# Fitting a nanobody to a Burkholderiales nucleotidyltransferase domain

A surface that mixes exposed aromatic rings and prolines with charged side chains poses a double problem: a binder has to shield the nonpolar groups from water without leaving the polar ones buried and unpartnered. Here that surface ran across helices, strands and loops of a polymerase beta nucleotidyltransferase domain-containing protein from Burkholderiales, and the binder was a nanobody (VHH).

Target sequence: MRKTSGVADVLTTALTPLEKQIAVAFIFGSVAQGRESATSDIDVMLIGSLGFDDAVRHLWPLQPSLSREINPQVFSCEQFAARVDEPFFRDVLGKPKLFLIGGNDELAELVGGEP

Starting nanobody: QVQLVESGGGLVQPGGSLRLSCAASGFDDFDLRPFFMGWFRQAPGQGLEAVAAIFVESDKTYYADSVKGRFTISRDNSKNTLYLQMNSLRAEDTAVYYCAARVYIRGYGYRFSTYWGQGTLVTVSS

In silico complex, binder last:
């Protein structure tokens, strides 16, 4: 059970240099659901003004120590909001998440951010 | 089969230079597209440290603070080879150096894989 809190701490620390560019970040998929195996990837949603390349280079050094692939999914707030009805995003939004930056309130603002 | 093979390690005096090479093969065969390549190192008794990286499309480079100004990462597209030029070497640069590549798997959208070489030893000693 507590294994995911250690992964979350390591990821949050690695993301500190990007913190001001991230509105919401969370682990999703099997790790967030508590169904992880030794071969499970770590799926990370990163929503904000950050670039994909910066996410990759800050998370990449962690893969050897975690012995797992880390799969960042990077979107701007506008991109995320525009795509919430697509099957992938509906699935992510409807399942458990382990927040690294922000929380459910911040995520709800992104989804419901209508003028 | 994707392979990354490092070469160019060895023993060198402080202040000396070495050039590491990483020959990459097998990426073209199966819609495997590297987007990020880099060098890591592991000193005795230490964890892995990211040393330098290059993004394939943009050629944008990044360096650890400890090597900035002394090390240069580059690629030769015609030979599918990644290089690390190491100048002004210091004892603390002693480590096993690993080449690594991160690959976008076309057709899956949100999936990536990482390939690693077996490493090459660099020893900086008087």
């Amino acid at each position: 059970m507590r294994k995911t809190s250690g992964v979350a701490d390591v990821l949050t620390t690695a993301l500190t240099p990007l913190e001001k560019q991230i509105a919401v970040a969370f682990i999703f998929g099997s790790v967030a659901q508590g169904r992880e195996s030794a071969t499970s990837d770590i799926d990370v949603m990163l929503i904000g003004s950050l670039g994909f390349d910066d996410a990759v280079r800050h998370l990449w050094p962690l893969q050897p120590s975690l012995s797992r692939e880390i799969n960042p999914q990077v979107f701007s707030c506008e991109q995320f909001a525009a795509r919430v009805d697509e099957p992938f995003f509906r699935d992510v939004l409807g399942k458990p998440k382990l927040f690294l930056i922000g929380g459910n309130d911040e995520l709800a603002e992104l989804v419901g951010g209508e003028p | 089969q994707v392979q990354l093979v490092e070469s160019g390690g060895g023993l060198v005096q402080p202040g000396g230079s070495l050039r590491l090479s990483c020959a990459a093969s097998g990426f073209d065969d199966f819609d495997l597209r590297p987007f990020f390549m880099g060098w890591f190192r592991q000193a005795p008794g230490q964890g892995l440290e990211a040393v330098a990286a290059i993004f394939v499309e943009s050629d944008k480079t990044y360096y650890a603070d400890s090597v900035k100004g002394r090390f240069t990462i580059s690629r030769d597209n015609s030979k599918n080879t990644l290089y690390l030029q190491m100048n002004s070497l210091r004892a603390e640069d002693t480590a096993v150096y690993y080449c690594a590549a991160r690959v976008y798997i076309r057709g899956y959208g949100y999936r990536f894989s990482t390939y690693w070489g077996q490493g090459t030893l660099v020893t900086v000693s008087s």

Every structure described here, and every gain, loss or lack of change, was estimated by computation rather than measured. Numbering is sequential along each chain and follows no antibody scheme. At each step a script made replacements in the reference, meaning the best design up to then.

1. F36W, in CDR1, was predicted to be damaging. Tryptophan offered a larger ring and a hydrogen-bond donor, but neither the starting nanobody nor this variant could be placed reliably on the target, so no contact could explain the decline. The start remained the reference.

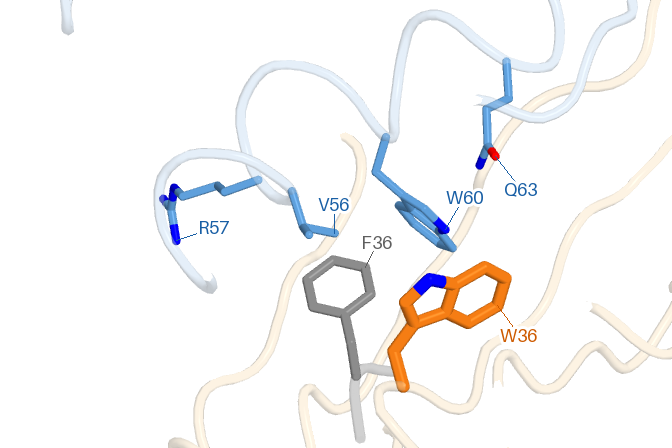
F36W is shown with the old side chain in gray, the new one in orange and target residues V56, R57, W60 and Q63 in blue. Each close-up shows one of several predicted models, with close polar atoms joined by dashes; the text goes by what most predictions agree on, which may be fewer bonds.

2. With F55L in CDR2 and A101R and T114V in CDR3, the modelled interaction got weaker. The set removed a ring, added a bulky positive charge and exchanged a hydroxyl for a methyl. With the binding geometry still uncertain, their effects could not be separated, and all three were dropped.

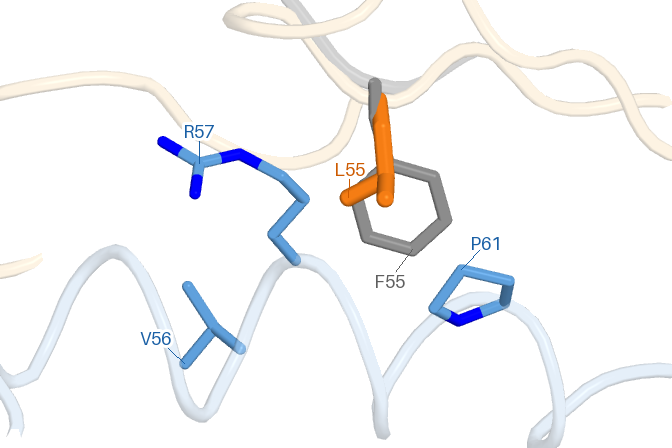
F55L is shown near target V56, R57 and P61, with the old binder laid onto the new pose.

3. R102Q, in CDR3, weakened the modelled interaction and was not kept. Glutamine removed the charge while leaving the position polar, but again there was no trustworthy arrangement of the two proteins to interpret.

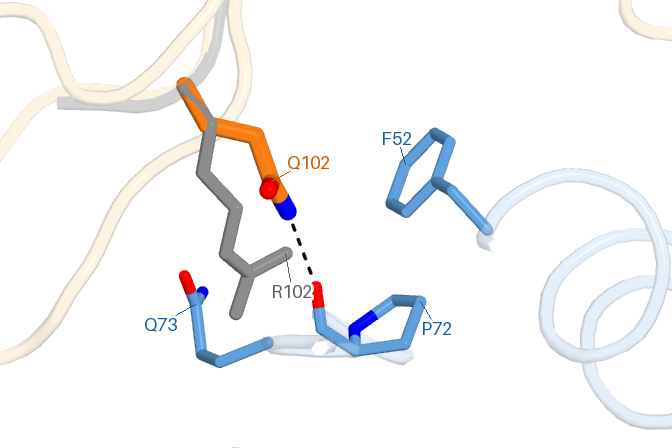
R102Q appears beside target F52, P72 and Q73, with the old binder superposed on the new pose.

4. F36L, in CDR1, was predicted to be advantageous and became the reference. The nanobody now took up a well-defined position, with its L36 resting against target W60. Since tryptophan had done worse than phenylalanine here and leucine better, a compact aliphatic side chain probably fitted beside the target's indole more easily than another ring.

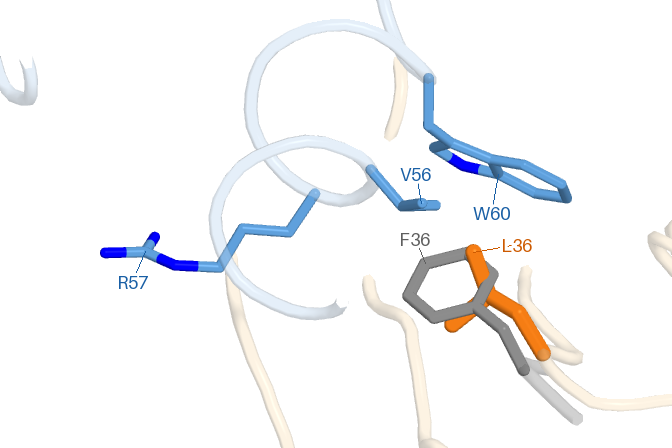
F36L is shown with target V56, R57 and W60.

5. The combination of F35Y in CDR1, T61A in CDR2 and R102F in CDR3 made the modelled interaction stronger, and all three were carried forward. Binder F35 had touched target F52 and V56; Y35 kept F52 and gained a hydrogen bond to target D53. Binder R102 had lain against target W60, formed a salt bridge with E69 and hydrogen-bonded to Q63 and the backbone of I70. F102 gave up those polar links and sat against target V56 and W60, plausibly a better match for this hydrophobic patch. Binder position 61 made no lasting contact in either form.

The rest of CDR3 rearranged. Binder T114 moved its hydrogen bond from target E69 to W60, while binder S113 picked up E69. Binder R111 lost its salt bridge to target D41, and binder F112 came off target P72. Amid so much change, no one replacement could be credited.

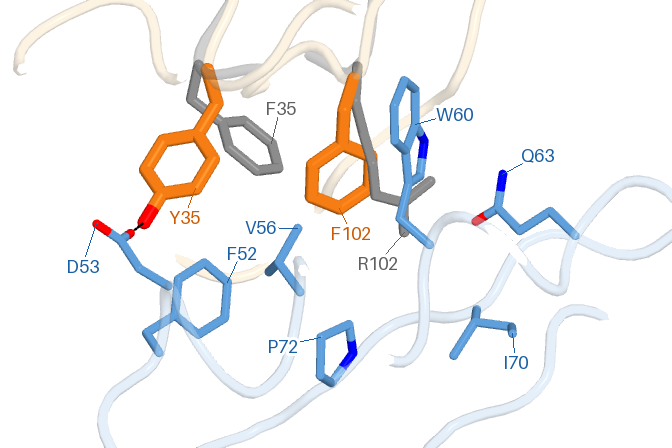
R102F and F35Y are shown among target F52, D53, V56, W60, Q63, I70 and P72.

6. Y62Q in CDR2, together with A101W and F112L in CDR3, was predicted to be severely damaging. In the reference, binder Y62 had leaned on target R57, F112 had met target F52, and A101 had only grazed target W60. The variant could no longer be positioned with confidence and was discarded. Losing two aromatic contacts might have been responsible, as might forcing an indole into the space of a methyl group.

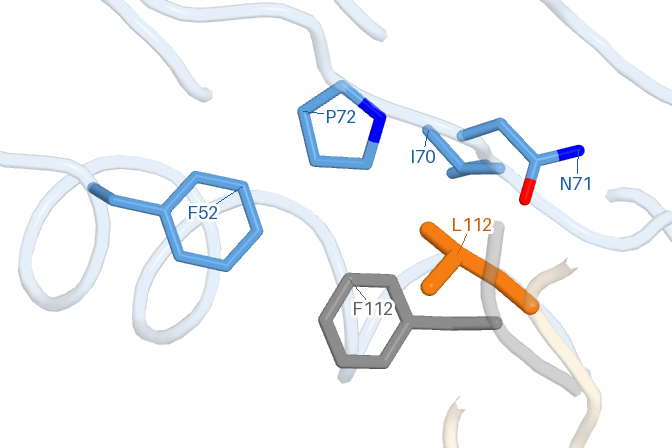
F112L is shown near target F52, I70, N71 and P72, with the variant laid onto the earlier design's pose.

7. After Y104R, in CDR3, the modelled interaction got stronger, and the arginine stayed. Neither the tyrosine nor the arginine engaged the target consistently, so the contacts did not explain the gain. An effect on loop shape or overall charge was possible.

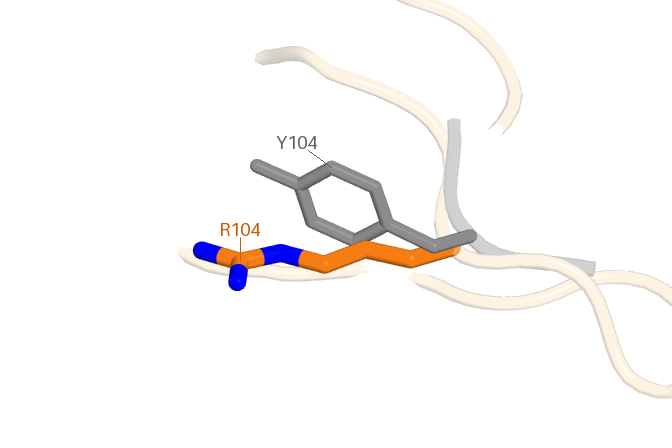
Y104R is shown with no target residue close enough to draw.

8. Pairing F55L in CDR2 with F112I in CDR3 made the modelled interaction far weaker. Binder F55 had lain across target D53 and R57, and binder F112 against target F52; without these rings the placement became unreliable. Both replacements preserved hydrophobicity, which suggested that the size or flat face of phenylalanine mattered at one position or both. The reference was unchanged.

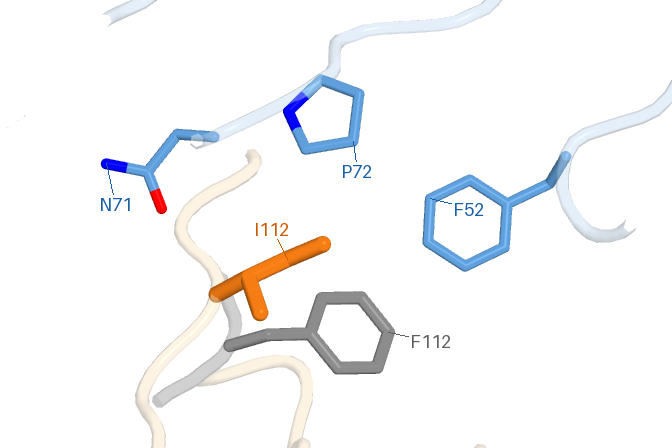
F112I is shown with target F52, N71 and P72.

9. G107S and G109P, both in CDR3, were predicted to be advantageous and entered the reference. Neither position held a persistent target contact before or after. Glycine allows many backbone conformations, serine fewer and proline very few, so the pair may have steadied the loop in a useful shape, although the contacts offered no evidence for this.

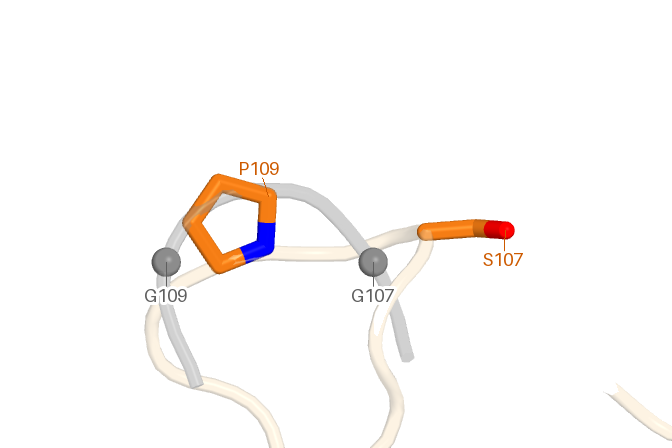
G109P and G107S are shown with no target residue within drawing range.

10. Y110T and F112R, in CDR3, left the modelled interaction much weaker and were rejected. Binder Y110 had rested on target Q73 and F75 and hydrogen-bonded to R83. Threonine retained the backbone hydrogen bond to target Q73 but otherwise met only F88. Binder R112 still touched target F52 and lay against N71, but lacked the backbone hydrogen bond that F112 had made to N71.

Further off, binder Y35 traded its bond to target D53 for contact with V56, which binder F102 lost, and target W60 met binder A50 and A53 in place of A100. The two CDR3 rings, singly or jointly, seemed to help hold the whole interface in register.

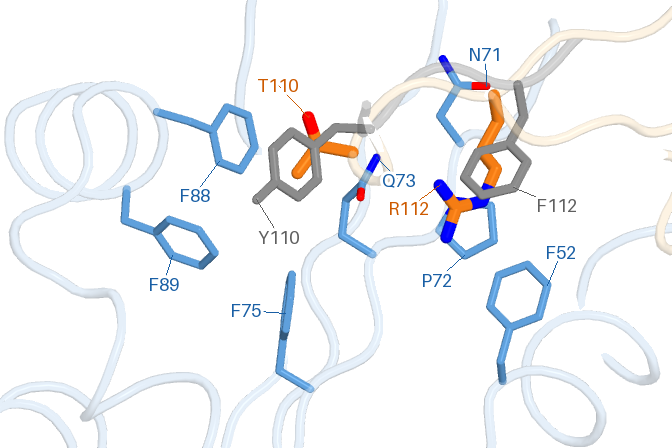
F112R and Y110T are shown with target F52, N71, P72, Q73, F75, F88 and F89.

11. R33D, in CDR1, was predicted to be tolerated, with essentially no change, so the reference kept its arginine. Neither side chain had a regular partner on the target, consistent with a charge reversal counting for so little.

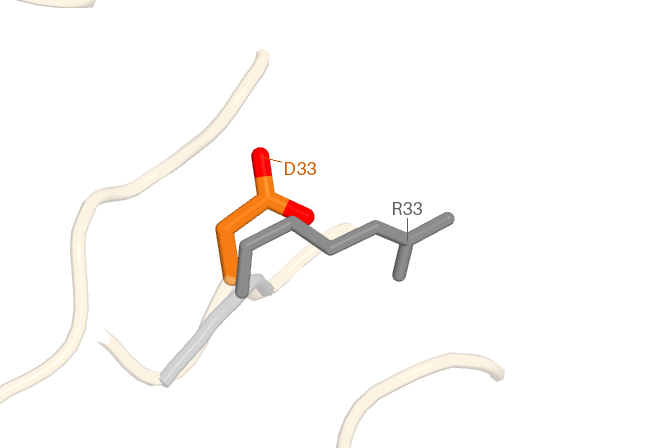
R33D is shown with no target residue near enough to include.

12. With D31G and R33D in CDR1 and I105Y in CDR3, the modelled interaction got stronger, and this variant became the reference. None of the three positions made sustained contact with the target, before or after, but binder F112 regained its contact with target P72, hinting at an indirect adjustment of the loops. R33D alone had been neutral, so the gain presumably needed D31G, I105Y or both.

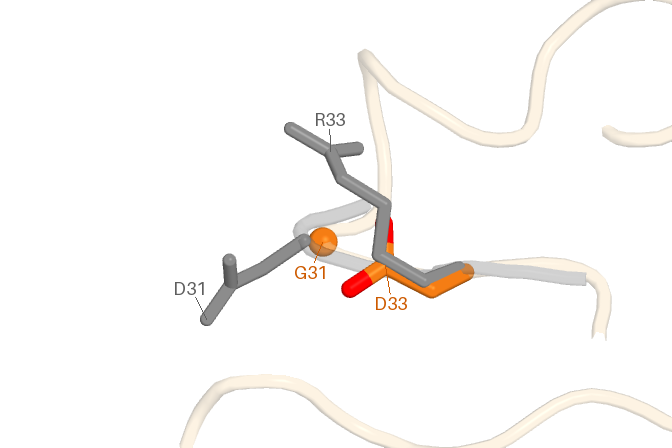
D31G and R33D are shown with no target residue close enough to appear.

13. T114N, in CDR3, was predicted to be strongly damaging and was dropped. The threonine had hydrogen-bonded to target W60 and Q63, nestled against the W60 ring and bonded through its backbone to target E69. Asparagine preserved the bonds to W60 and Q63 but lost the ring packing and merely touched E69. Binder F112 also lost its backbone bond to target N71 and its contact with P72, while binder F55 gained target V56. Side-chain hydrogen bonding was apparently not enough; threonine's compact, branched shape probably helped seat the loop along the target strand.

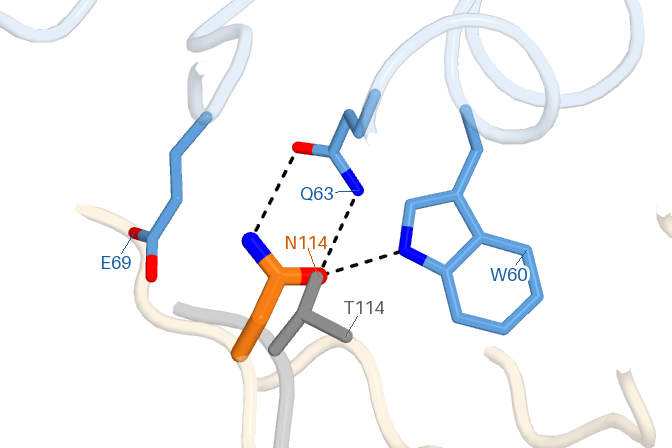
T114N is shown beside target W60, Q63 and E69.

14. L36G, in CDR1, greatly weakened the modelled interaction, so leucine was retained. Where leucine had pressed against target W60, glycine scarcely reached it. Binder W116, in the framework, also lost target P64. New contacts from binder A53 to target W60 and binder F55 to target V56 did not compensate, nor did a hydrogen bond from binder S58 to target D53. Taken with steps 1 and 4, this suggested a size optimum, with rings too bulky and glycine leaving a gap.

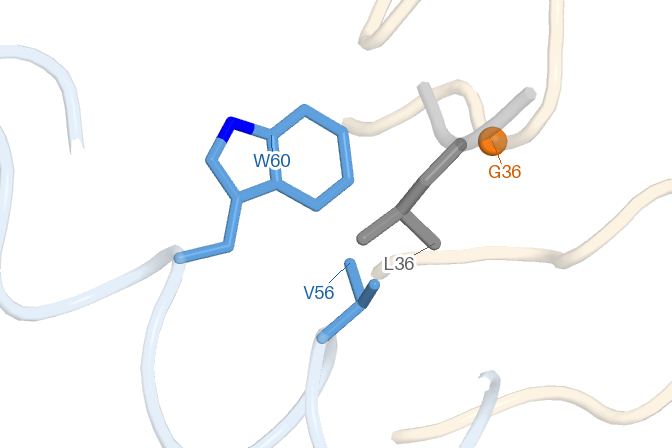
L36G is shown with target V56 and W60.

15. Y35F in CDR1, with F102G and T114I in CDR3, was predicted to be highly damaging, and the reference stood. Binder F35 kept target F52 and gained V56 but had no hydroxyl for D53. Binder F102 had by now spanned target F52, V56, W60 and P72, whereas glycine only brushed W60. Binder I114 touched target W60, Q63 and E69 and kept the backbone bond to E69, but lost the hydrogen bonds to W60 and Q63. Binder F55 gained target V56, while framework F40 and W116 lost target P61 and P64, respectively. Each replacement removed something plausibly useful, so the blame could not be assigned.

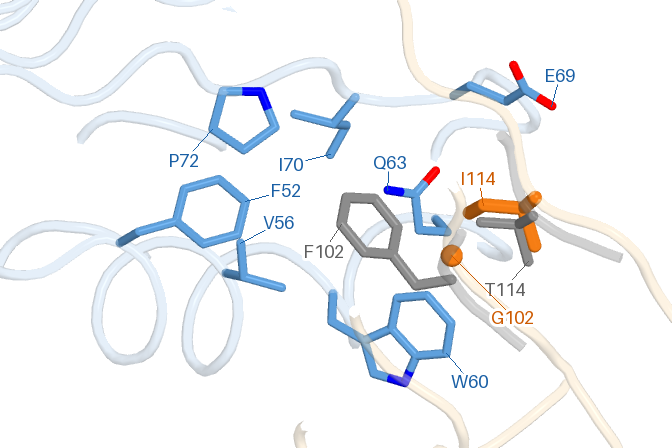
T114I and F102G are shown among target F52, V56, W60, Q63, E69, I70 and P72.

The best design overall was the reference from step 12, with a confidently modelled interface and a predicted interaction far stronger than at the start. It carried D31G, R33D, F35Y, F36L, T61A, R102F, Y104R, I105Y, G107S and G109P.

Final nanobody: QVQLVESGGGLVQPGGSLRLSCAASGFDDFGLDPYLMGWFRQAPGQGLEAVAAIFVESDKAYYADSVKGRFTISRDNSKNTLYLQMNSLRAEDTAVYYCAAFVRYRSYPYRFSTYWGQGTLVTVSS

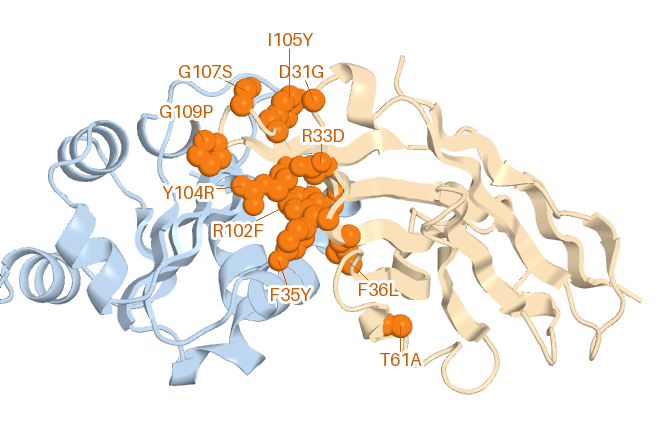
The whole final complex is shown with the target in pale blue, the binder in pale orange and side chains that differ from the start as orange spheres.

The predictions favored a binder that surrounded target W60 and its hydrophobic neighbors with well-fitted side chains. Single replacements gave the clearest evidence: a medium-sized aliphatic leucine at binder position 36, and threonine at 114, which combined packing with hydrogen bonding. Grouped replacements pointed, less certainly, to aromatic residues: F102 across target F52, V56, W60 and P72; F112 on target F52 and P72; F55 and Y62 by target R57; and Y35 and Y110, hydrogen-bonded to target D53 and R83, respectively. The CDR3 backbone bonded to target E69, N71 and Q73, while framework F40, L48, A50 and W116 covered target P61 and P64.

The predictions disfavored a ring or glycine at binder position 36, asparagine at 114, and combinations that stripped the interface of aromatic rings or enlarged binder A101. Once the core contacts were in place, they favored leaving those alone and varying the loop positions that made no steady contact with the target.